The target is an acyltransferase from Lachnospiraceae, possibly a single domain of it.

Target sequence: MTTGPCYIKIIENAKCRIGDKVFMNHNCSITCAKEITIGGNCNLANNIVIVDHDHNIGDTGVVAGLNSKLIYIGNNVWIGANVTILKGVIIGDDAIVAAGAVVRQDIPNCEIWGGVPARKICKLGERYVN

Starting antibody Fv, numbered sequentially along each chain: VH: EVQLVESGGGLVKPGGSLKLSCTASGFTFSSHFMSWVRQTPEKRLEWVAFIYKDGSKTYYPDTVKGRFTISRDNAENTLYLQMSSLKSEDTAIYYCARHNTPAIAYWGLGTTLTVSS VL: DIQMTQSPSSLSASLGGRVTITCKASQDIEELIAWYQHKPGKGPRLLIHYASNLQPGIPSRFSGSGSGRDYSFSISNLEPEDVATYYCLQIIYGQSFGAGTKLELK

Predicted structure:
């Protein structure tokens, strides 16, 4: 599962499911307030942050309560170092998330996304068609 | 242990045909994208075919498109490369290659094709 | 097509030394580069993927780095088993290999 320290926090009544043969490098942080699912055969590089919530914001700053949306990560996904995956994101099977990306949109199957905020770089079929 | 074993290489005259096979073991074959990659006599590595895990899509470089066909039989854990209209420049060692996102992670030992008159 | 320009074409270095091999891509490849070791009579062996990630079972004396178009691969504390040809591969747009670097020990 992992070869270094990782942080997994599950808030009461939240669900966190991690499939078979998932590798997490060191310093990954998963904070689950609602639901986070990671499929099988995924590889998570170091310093990844997965968080399915943020705090509610009032007129003068942070207020009590959480704004949560589930995160789903499919099978055979590669997630580069220093990637942040935000609430409500669905990542399809065989996707690649480039290092340093901040993911706040869904990533379809077989696509490569990167940047801040993450955007599509290419799709598997497009990678092989000239 | 992941194993990829190529077979079917040999000597063929220009214009001829040959079918390569690759038998896979030690992993769930149907869960992986596969490629054929060749090494030319000049020691260059060249991709020649790519196939989806379920066989539904295939891709080729222009150098072999229309002449080579990659296929797979997931029930028999076997990858194929059907080659036709062979040219002398197709002379190479052909490797069966298994993809692990984001790289080609495992290769066979190769099988040699020689196209010569 | 993305061209991968690999340098140098050959290297000679001493046991215990350090070597560096470079690959320059014709365009940004988003760190989707892998490095392979190839010995005659064997299949290529994956050493580094995603620019800097060691494949399981590969000694830490192998390393990779880079971004954008410019990538490097290094071997420290050279051992006799490191005599081989080394290749880079980009996989973001099709598959393109570098021309290879033949490493020999002095």
């Amino acid at each position: 599962m992992t070869t270094g320290p990782c942080y997994i926090k599950i808030i009461e009544n939240a669900k966190c499911r991690i499939g078979d043969k998932v590798f997490m490098n060191h310093n990954c942080s998963i904070t689950c307030a609602k639901e986070i699912t990671i499929g099988g055969n995924c590889n998570l590089a170091n310093n990844i942050v997965i968080v399915d919530h943020d705090h509610n914001i009032g007129d003068t700053g942070v207020v009590a309560g959480l704004n949560s949306k589930l995160i789903y990560i499919g099978n055979n996904v590669w997630i580069g170092a220093n990637v942040t995956i935000l609430k409500g994101v669905i990542i399809g099977d065989d996707a690649i998330v480039a290092a340093g990306a901040v993911v706040r949109q869904d990533i379809p199957n077989c696509e490569i996304w990167g940047g801040v905020p993450a955007r599509k770089i290419c799709k598997l079929g497009e990678r092989y068609v000239n | 242990e992941v194993q990829l074993v190529e077979s079917g290489g040999g000597l063929v005259k220009p214009g001829g045909s040959l079918k390569l096979s690759c038998t896979a073991s030690g992993f769930t074959f149907s869960s992986h994208f596969m490629s054929w990659v060749r090494q030319t006599p000049e020691k260059r590595l060249e991709w020649v075919a790519f196939i989806y895990k379920d066989g539904s899509k295939t891709y080729y470089p222009d150098t072999v498109k229309g002449r080579f066909t990659i296929s797979r039989d997931n029930a028999e854990n076997t990858l194929y490369l059907q080659m036709s209209s062979l040219k002398s420049e197709d002379t190479a060692i052909y490797y069966c290659a298994r993809h692990n996102t984001p790289a080609i992670a495992y290769w066979g030992l190769g099988t040699t094709l020689t196209v010569s008159s | 097509d993305i061209q991968m320009t690999q340098s140098p074409s050959s290297l000679s270095a001493s046991l215990g030394g350090r070597v560096t091999i470079t690959c320059k891509a014709s365009q940004d490849i988003e760190e989707l580069i892998a490095w392979y070791q190839h010995k005659p009579g064997k299949g290529p062996r994956l050493l580094i993927h995603y620019a800097s990630n060691l494949q399981p079972g590969i000694p830490s004396r192998f390393s990779g780095s880079g971004s954008g178009r410019d990538y490097s691969f290094s071997i420290s504390n050279l051992e006799p088993e490191d005599v081989a040809t080394y290749y880079c591969l980009q996989i973001i747009y099709g598959q393109s290999f570098g021309a290879g670097t033949k490493l020999e020990l002095k």

All structures and binding effects here are computed predictions, not experimental measurements.

Trial 1 makes the substitution Tyr93→Phe in light-chain CDR3, where the tyrosine rests against the target's Cys122. With this change, predicted affinity rises. The phenylalanine reaches target Ile121 and Tyr128 as well, while heavy-chain Trp47 picks up target Arg127 and light-chain Asn53 loses target Trp78. Broader nonpolar contact may explain the gain, and the variant becomes the reference.

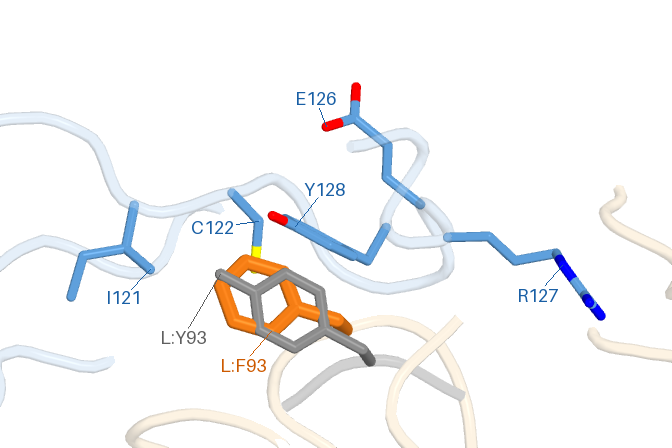
Light-chain Tyr93→Phe, with the old side chain in gray, the new one in orange and target residues, including Ile121, Cys122 and Tyr128, in blue. Throughout, dashed lines are the polar contacts of just the one model drawn; a bond that most other predictions lack is treated as absent in the text.

Trial 2 tries Phe33→Tyr in heavy-chain CDR1, where the ring lies against target Asp94 and Leu124. The variant is likely to bind far less avidly than the reference. No reliable pose emerges, so the cause is uncertain, though the added hydroxyl may simply lack room.

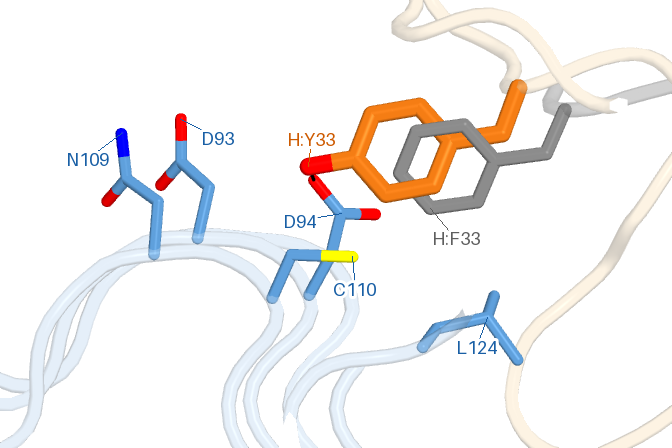
Heavy-chain Phe33→Tyr beside target Asp94, Cys110 and Leu124.

Trial 3 tests Tyr52→Ser in heavy-chain CDR2. In the reference, this tyrosine sits against target Cys110 and Lys123 and hydrogen-bonds to the backbone of Leu124. The substitution is expected to weaken binding sharply. Serine holds no lasting contact, and the antibody shifts, drawing heavy-chain Trp47, Phe50 and Tyr59 toward target Tyr128. Serine keeps a hydroxyl but probably lacks the reach to use it.

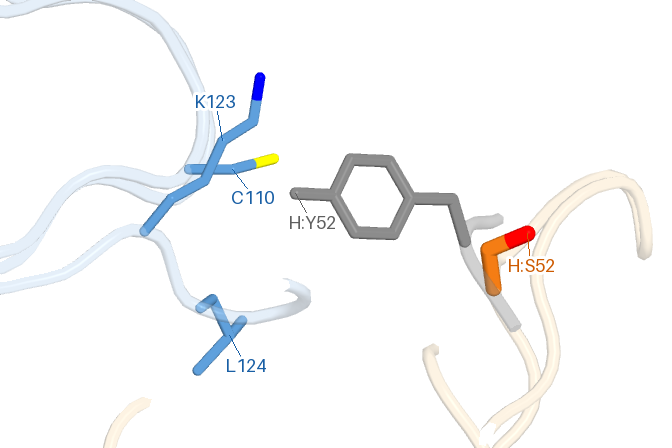
Heavy-chain Tyr52→Ser beside target Cys110, Lys123 and Leu124.

Trial 4 replaces the same hydrogen-bonding residue with heavy-chain Tyr52→Trp. Here the substitution greatly lowers predicted binding. Tryptophan only grazes target Lys123 and Leu124, the hydrogen bond disappears, and the pose moves again. An aromatic ring alone appears insufficient.

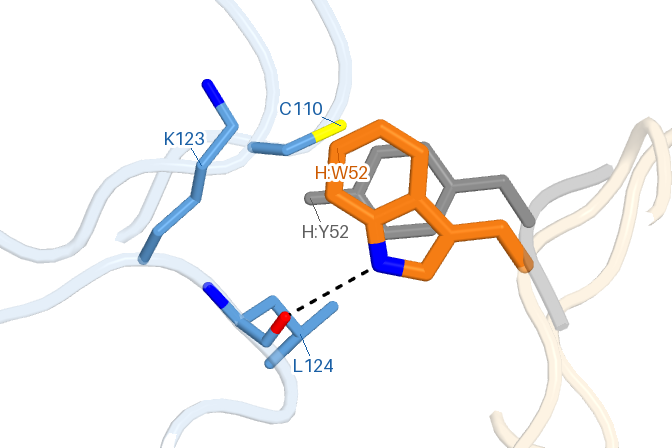
Heavy-chain Tyr52→Trp beside target Cys110, Lys123 and Leu124.

Trial 5 reverses a charge in heavy-chain CDR2 with Lys57→Glu, where the lysine lies against target Lys123. Of the reference and the variant, the better predicted binder is the variant. Glutamate forms a salt bridge with Lys123, probably turning repulsion between like charges into attraction. Glu57 joins the reference.

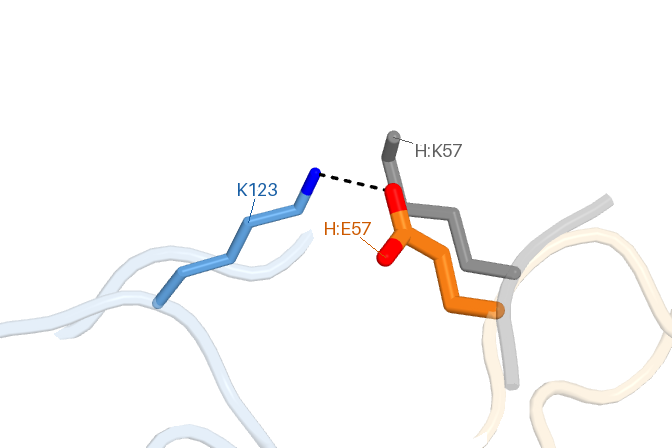
Heavy-chain Lys57→Glu beside target Lys123.

Trial 6 makes Tyr59→Arg in heavy-chain CDR2, where the ring covers target Gly125 and Glu126. With arginine in place, affinity will probably fall steeply. The same target residues remain in contact, so contacts alone do not explain the drop. The loop may prefer a flat ring, or disfavor another positive charge near its Lys123 and Arg127.

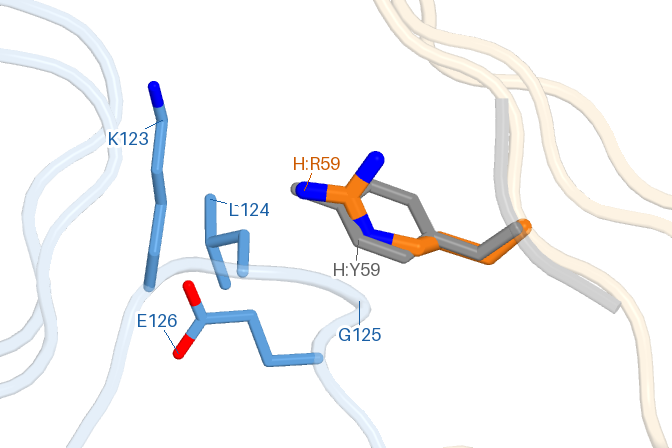
Heavy-chain Tyr59→Arg beside target Lys123, Gly125 and Glu126.

Trial 7 tries Gln27→Glu in light-chain CDR1, where glutamine leans on target Tyr128. The variant is likely to bind about as well as the reference. Glutamate adds a hydrogen bond to Tyr128, which light-chain Ile2 now also touches. The bond may merely replace one with water, and Gln27 stays.

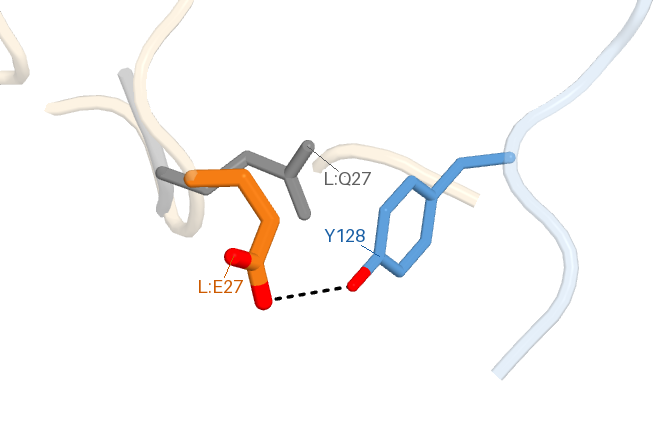
Light-chain Gln27→Glu beside target Tyr128.

Trial 8 combines Ala103→Phe in heavy-chain CDR3, Gln55→Glu in light-chain CDR2 and the reversion Phe93→Tyr in the light chain. Neither Ala103 nor Gln55 touches the target consistently, while Phe93 meets target Ile121, Cys122, Arg127 and Tyr128. Together, the substitutions are expected to improve binding.

Phe103 and Glu55 make no lasting target contact either. Tyr93 keeps the phenylalanine's partners except Arg127, and heavy-chain Thr101 now touches and hydrogen-bonds to target Asp94. An indirect adjustment of heavy-chain CDR3 is plausible, but no single substitution can take the credit. All three enter the reference.

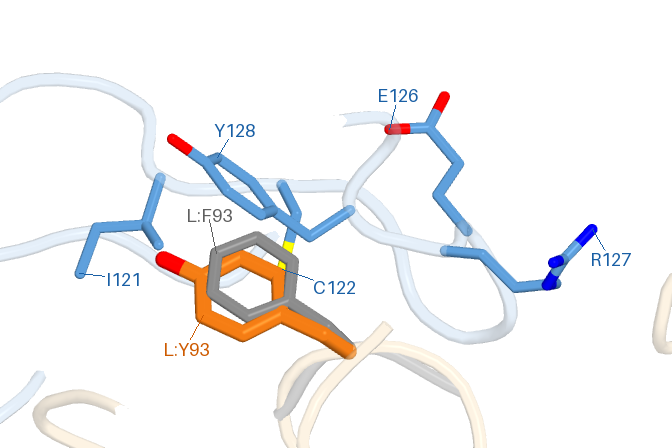
Light-chain Phe93→Tyr beside target Ile121, Cys122, Arg127 and Tyr128.

Trial 9 tests heavy-chain Tyr52→Leu, replacing the residue that spans target Cys110, Lys123 and the Leu124 backbone. Here modelled binding drops sharply. Leucine finds no stable contact. Taken with serine and tryptophan, this suggests that the site needs tyrosine's particular combination of ring shape and a hydroxyl at the tip.

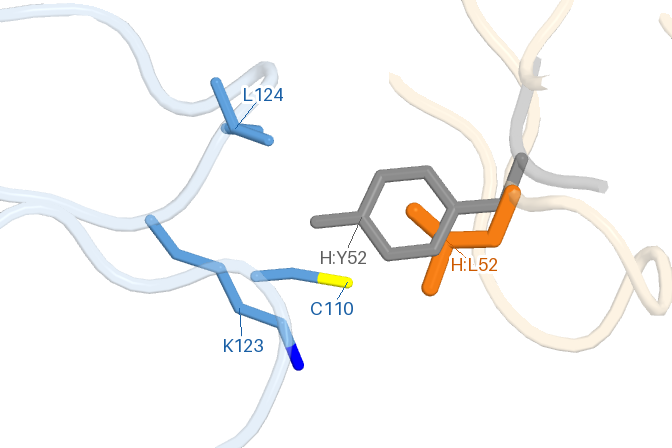
Heavy-chain Tyr52→Leu beside target Cys110, Lys123 and Leu124.

Trial 10 makes heavy-chain Tyr59→Phe, removing the hydroxyl from the ring over target Gly125 and Glu126. Between the reference and the variant, neither is the clearly better predicted binder. Phenylalanine preserves the contacts, so the hydroxyl seems dispensable here. The reference keeps Tyr59.

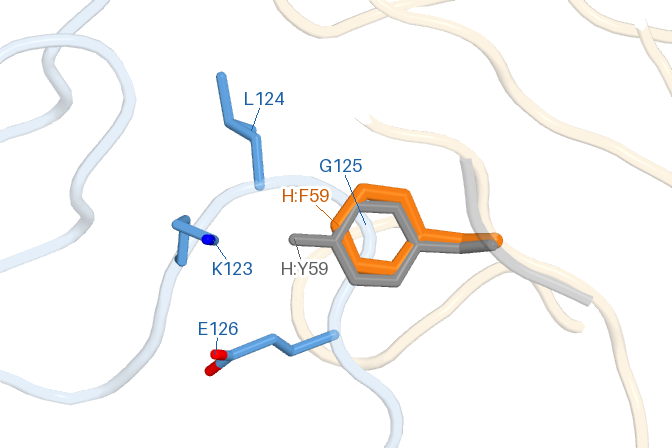
Heavy-chain Tyr59→Phe beside target Gly125 and Glu126.

Trial 11 puts a smaller, more polar ring against those same target residues with heavy-chain Tyr59→His. With this substitution, affinity will probably stay put. Histidine retains the contacts and adds a hydrogen bond to the Gly125 backbone. The common feature of the tolerated residues, which arginine lacks, is an aromatic ring. The reference is unchanged.

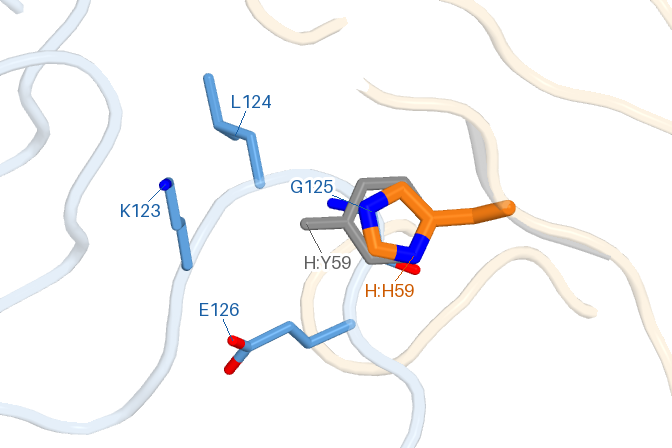
Heavy-chain Tyr59→His beside target Gly125 and Glu126.

Trial 12 tries Ile92→Leu in light-chain CDR3, where isoleucine nestles against target Ile121. The variant is likely to bind about as avidly as the reference. Leucine contacts target Ile112 instead, and light-chain Tyr93 picks up target Arg127. One hydrophobic contact seems to replace another, and Ile92 stays.

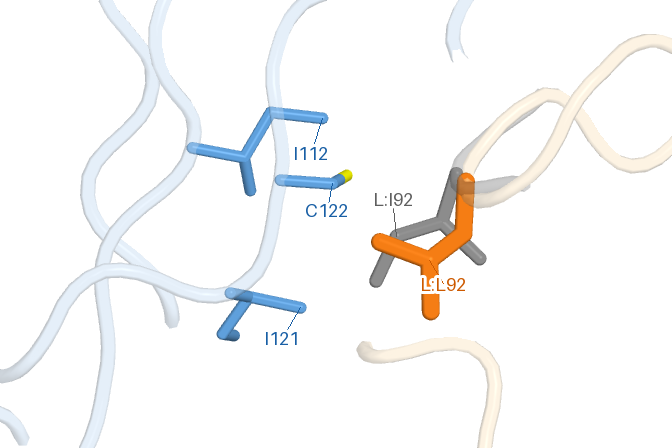
Light-chain Ile92→Leu beside target Ile112 and Ile121.

Trial 13 tests Gly94→His in light-chain CDR3, where glycine shares a backbone-to-backbone hydrogen bond with target Glu126. The substitution is expected to leave binding essentially as it is. Histidine keeps that bond, lies along target Glu126 and Arg127, and hydrogen-bonds to the Arg127 backbone. Light-chain Tyr93 also reaches Arg127, but heavy-chain Trp47 loses it, so gains and losses may cancel. Gly94 remains.

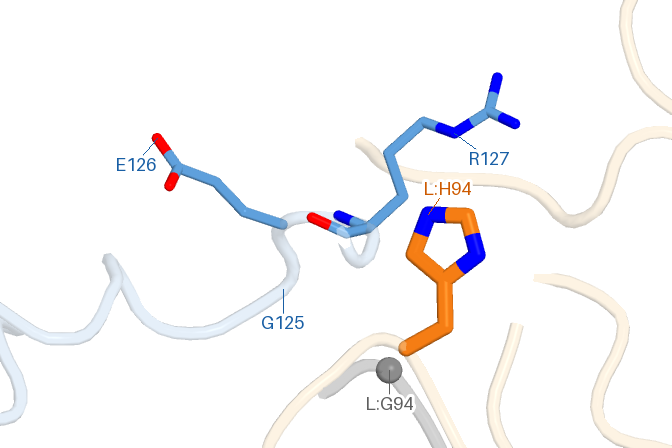
Light-chain Gly94→His beside target Glu126 and Arg127.

Trial 14 makes Asn53→Ser in light-chain CDR2, where asparagine just brushes target Trp78. Here predicted binding holds steady. Serine's contact is equally faint, suggesting that neither residue contributes much, and Asn53 is retained.

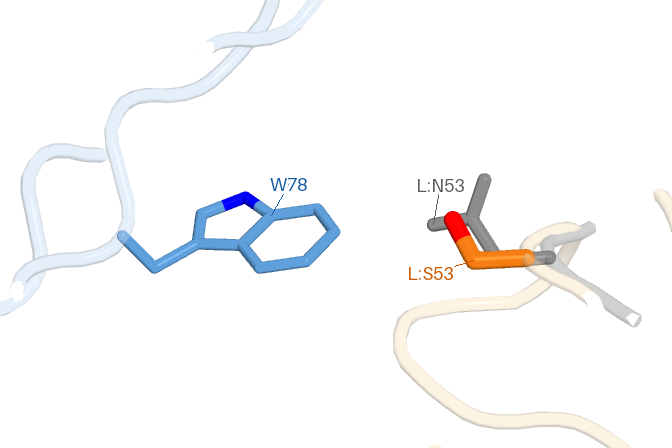
Light-chain Asn53→Ser beside target Trp78.

Trial 15 tries Glu30→Leu in light-chain CDR1, where glutamate rests on target Ala98 and Ile121. Of the two designs, neither is predicted to bind appreciably better. Leucine might seem suited to these nonpolar neighbors, but it scarcely reaches them, which may cancel any benefit. Glu30 stays.

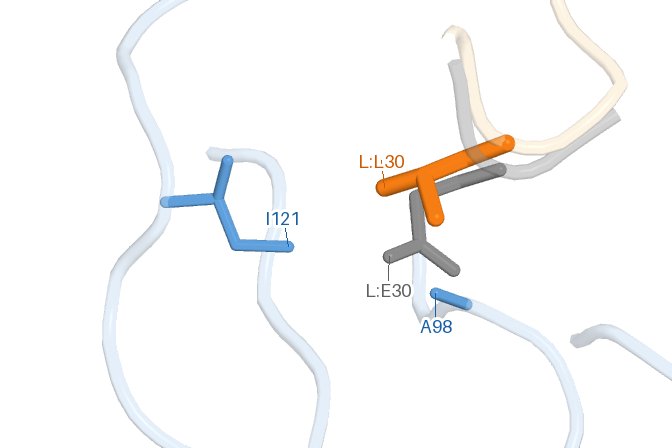
Light-chain Glu30→Leu beside target Ala98 and Ile121.

Trial 16 combines heavy-chain Glu57→Asp, heavy-chain Pro102→Ala in CDR3 and light-chain Tyr93→Pro. On the target, Glu57 pairs with Lys123, Pro102 presses against Ile96, and Tyr93 covers Ile121, Cys122 and Tyr128. With all three substitutions, affinity will probably decrease greatly.

Asp57 keeps the salt bridge, but Ala102 only skims target Ile96 and Leu124. Pro93 touches target Arg127 and Tyr128 while giving up Ile121 and Cys122, and heavy-chain Thr101 loses its hydrogen bond to target Asp94. Thinner packing in both CDR3 loops is a plausible cause, though the substitutions cannot be judged separately. None is kept.

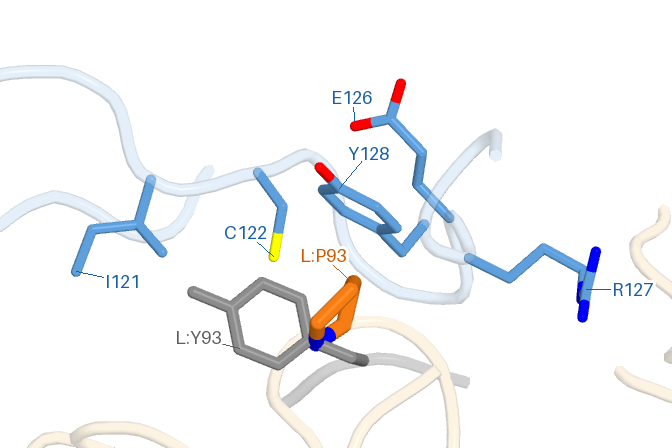
Light-chain Tyr93→Pro beside target Ile121, Cys122, Arg127 and Tyr128.

The best design overall comes from trial 8. It has a confidently modelled interface and is predicted to bind far better than the starting antibody. It carries heavy-chain Lys57→Glu and Ala103→Phe and light-chain Gln55→Glu, with light-chain position 93 back at tyrosine.

Final sequence: VH: EVQLVESGGGLVKPGGSLKLSCTASGFTFSSHFMSWVRQTPEKRLEWVAFIYKDGSETYYPDTVKGRFTISRDNAENTLYLQMSSLKSEDTAIYYCARHNTPFIAYWGLGTTLTVSS VL: DIQMTQSPSSLSASLGGRVTITCKASQDIEELIAWYQHKPGKGPRLLIHYASNLEPGIPSRFSGSGSGRDYSFSISNLEPEDVATYYCLQIIYGQSFGAGTKLELK

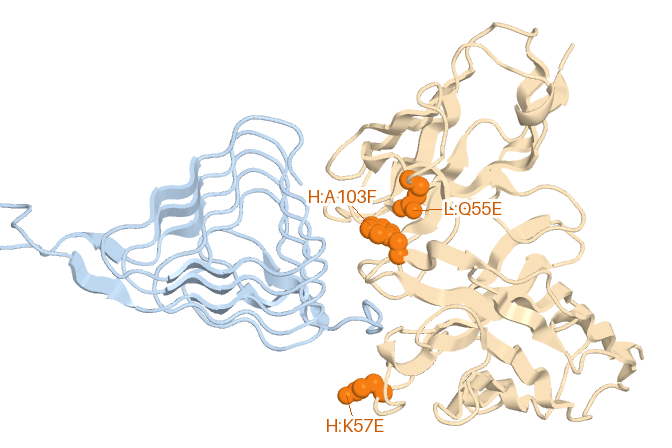
The final complex, with the target in pale blue, the antibody in pale orange and side chains that differ from the start as orange spheres.

Against this target, the predictions favor a closely fitted set of heavy-chain rings: Phe33 against target Asp94, Cys110 and Leu124, Tyr52 hydrogen-bonded to the target's Leu124 backbone, and tyrosine, phenylalanine or histidine at position 59 over target Gly125 and Glu126. They also favor an acid at heavy-chain position 57, facing target Lys123. The final model shows further charge pairing, untested by substitution, of heavy-chain Lys53 with target Asp94, and of heavy-chain Asp62 and light-chain Asp1 with target Arg127.

The target's Ile96, Ile112 and Ile121 appear to suit nonpolar partners, supplied by heavy-chain Pro102 and light-chain Leu32, Ile92 and an aromatic residue at 93. Light-chain His49 and Tyr50 cover target Trp78. Light-chain positions 27, 30, 53 and 94 tolerate the alternatives tried, and extra hydrogen bonds at 27 and 94 bring no clear predicted gain.

The predictions argue against replacing heavy-chain Tyr52, adding a hydroxyl to heavy-chain Phe33, placing lysine at heavy-chain 57 or arginine at 59, and making the combined change that thins the contacts of both CDR3 loops.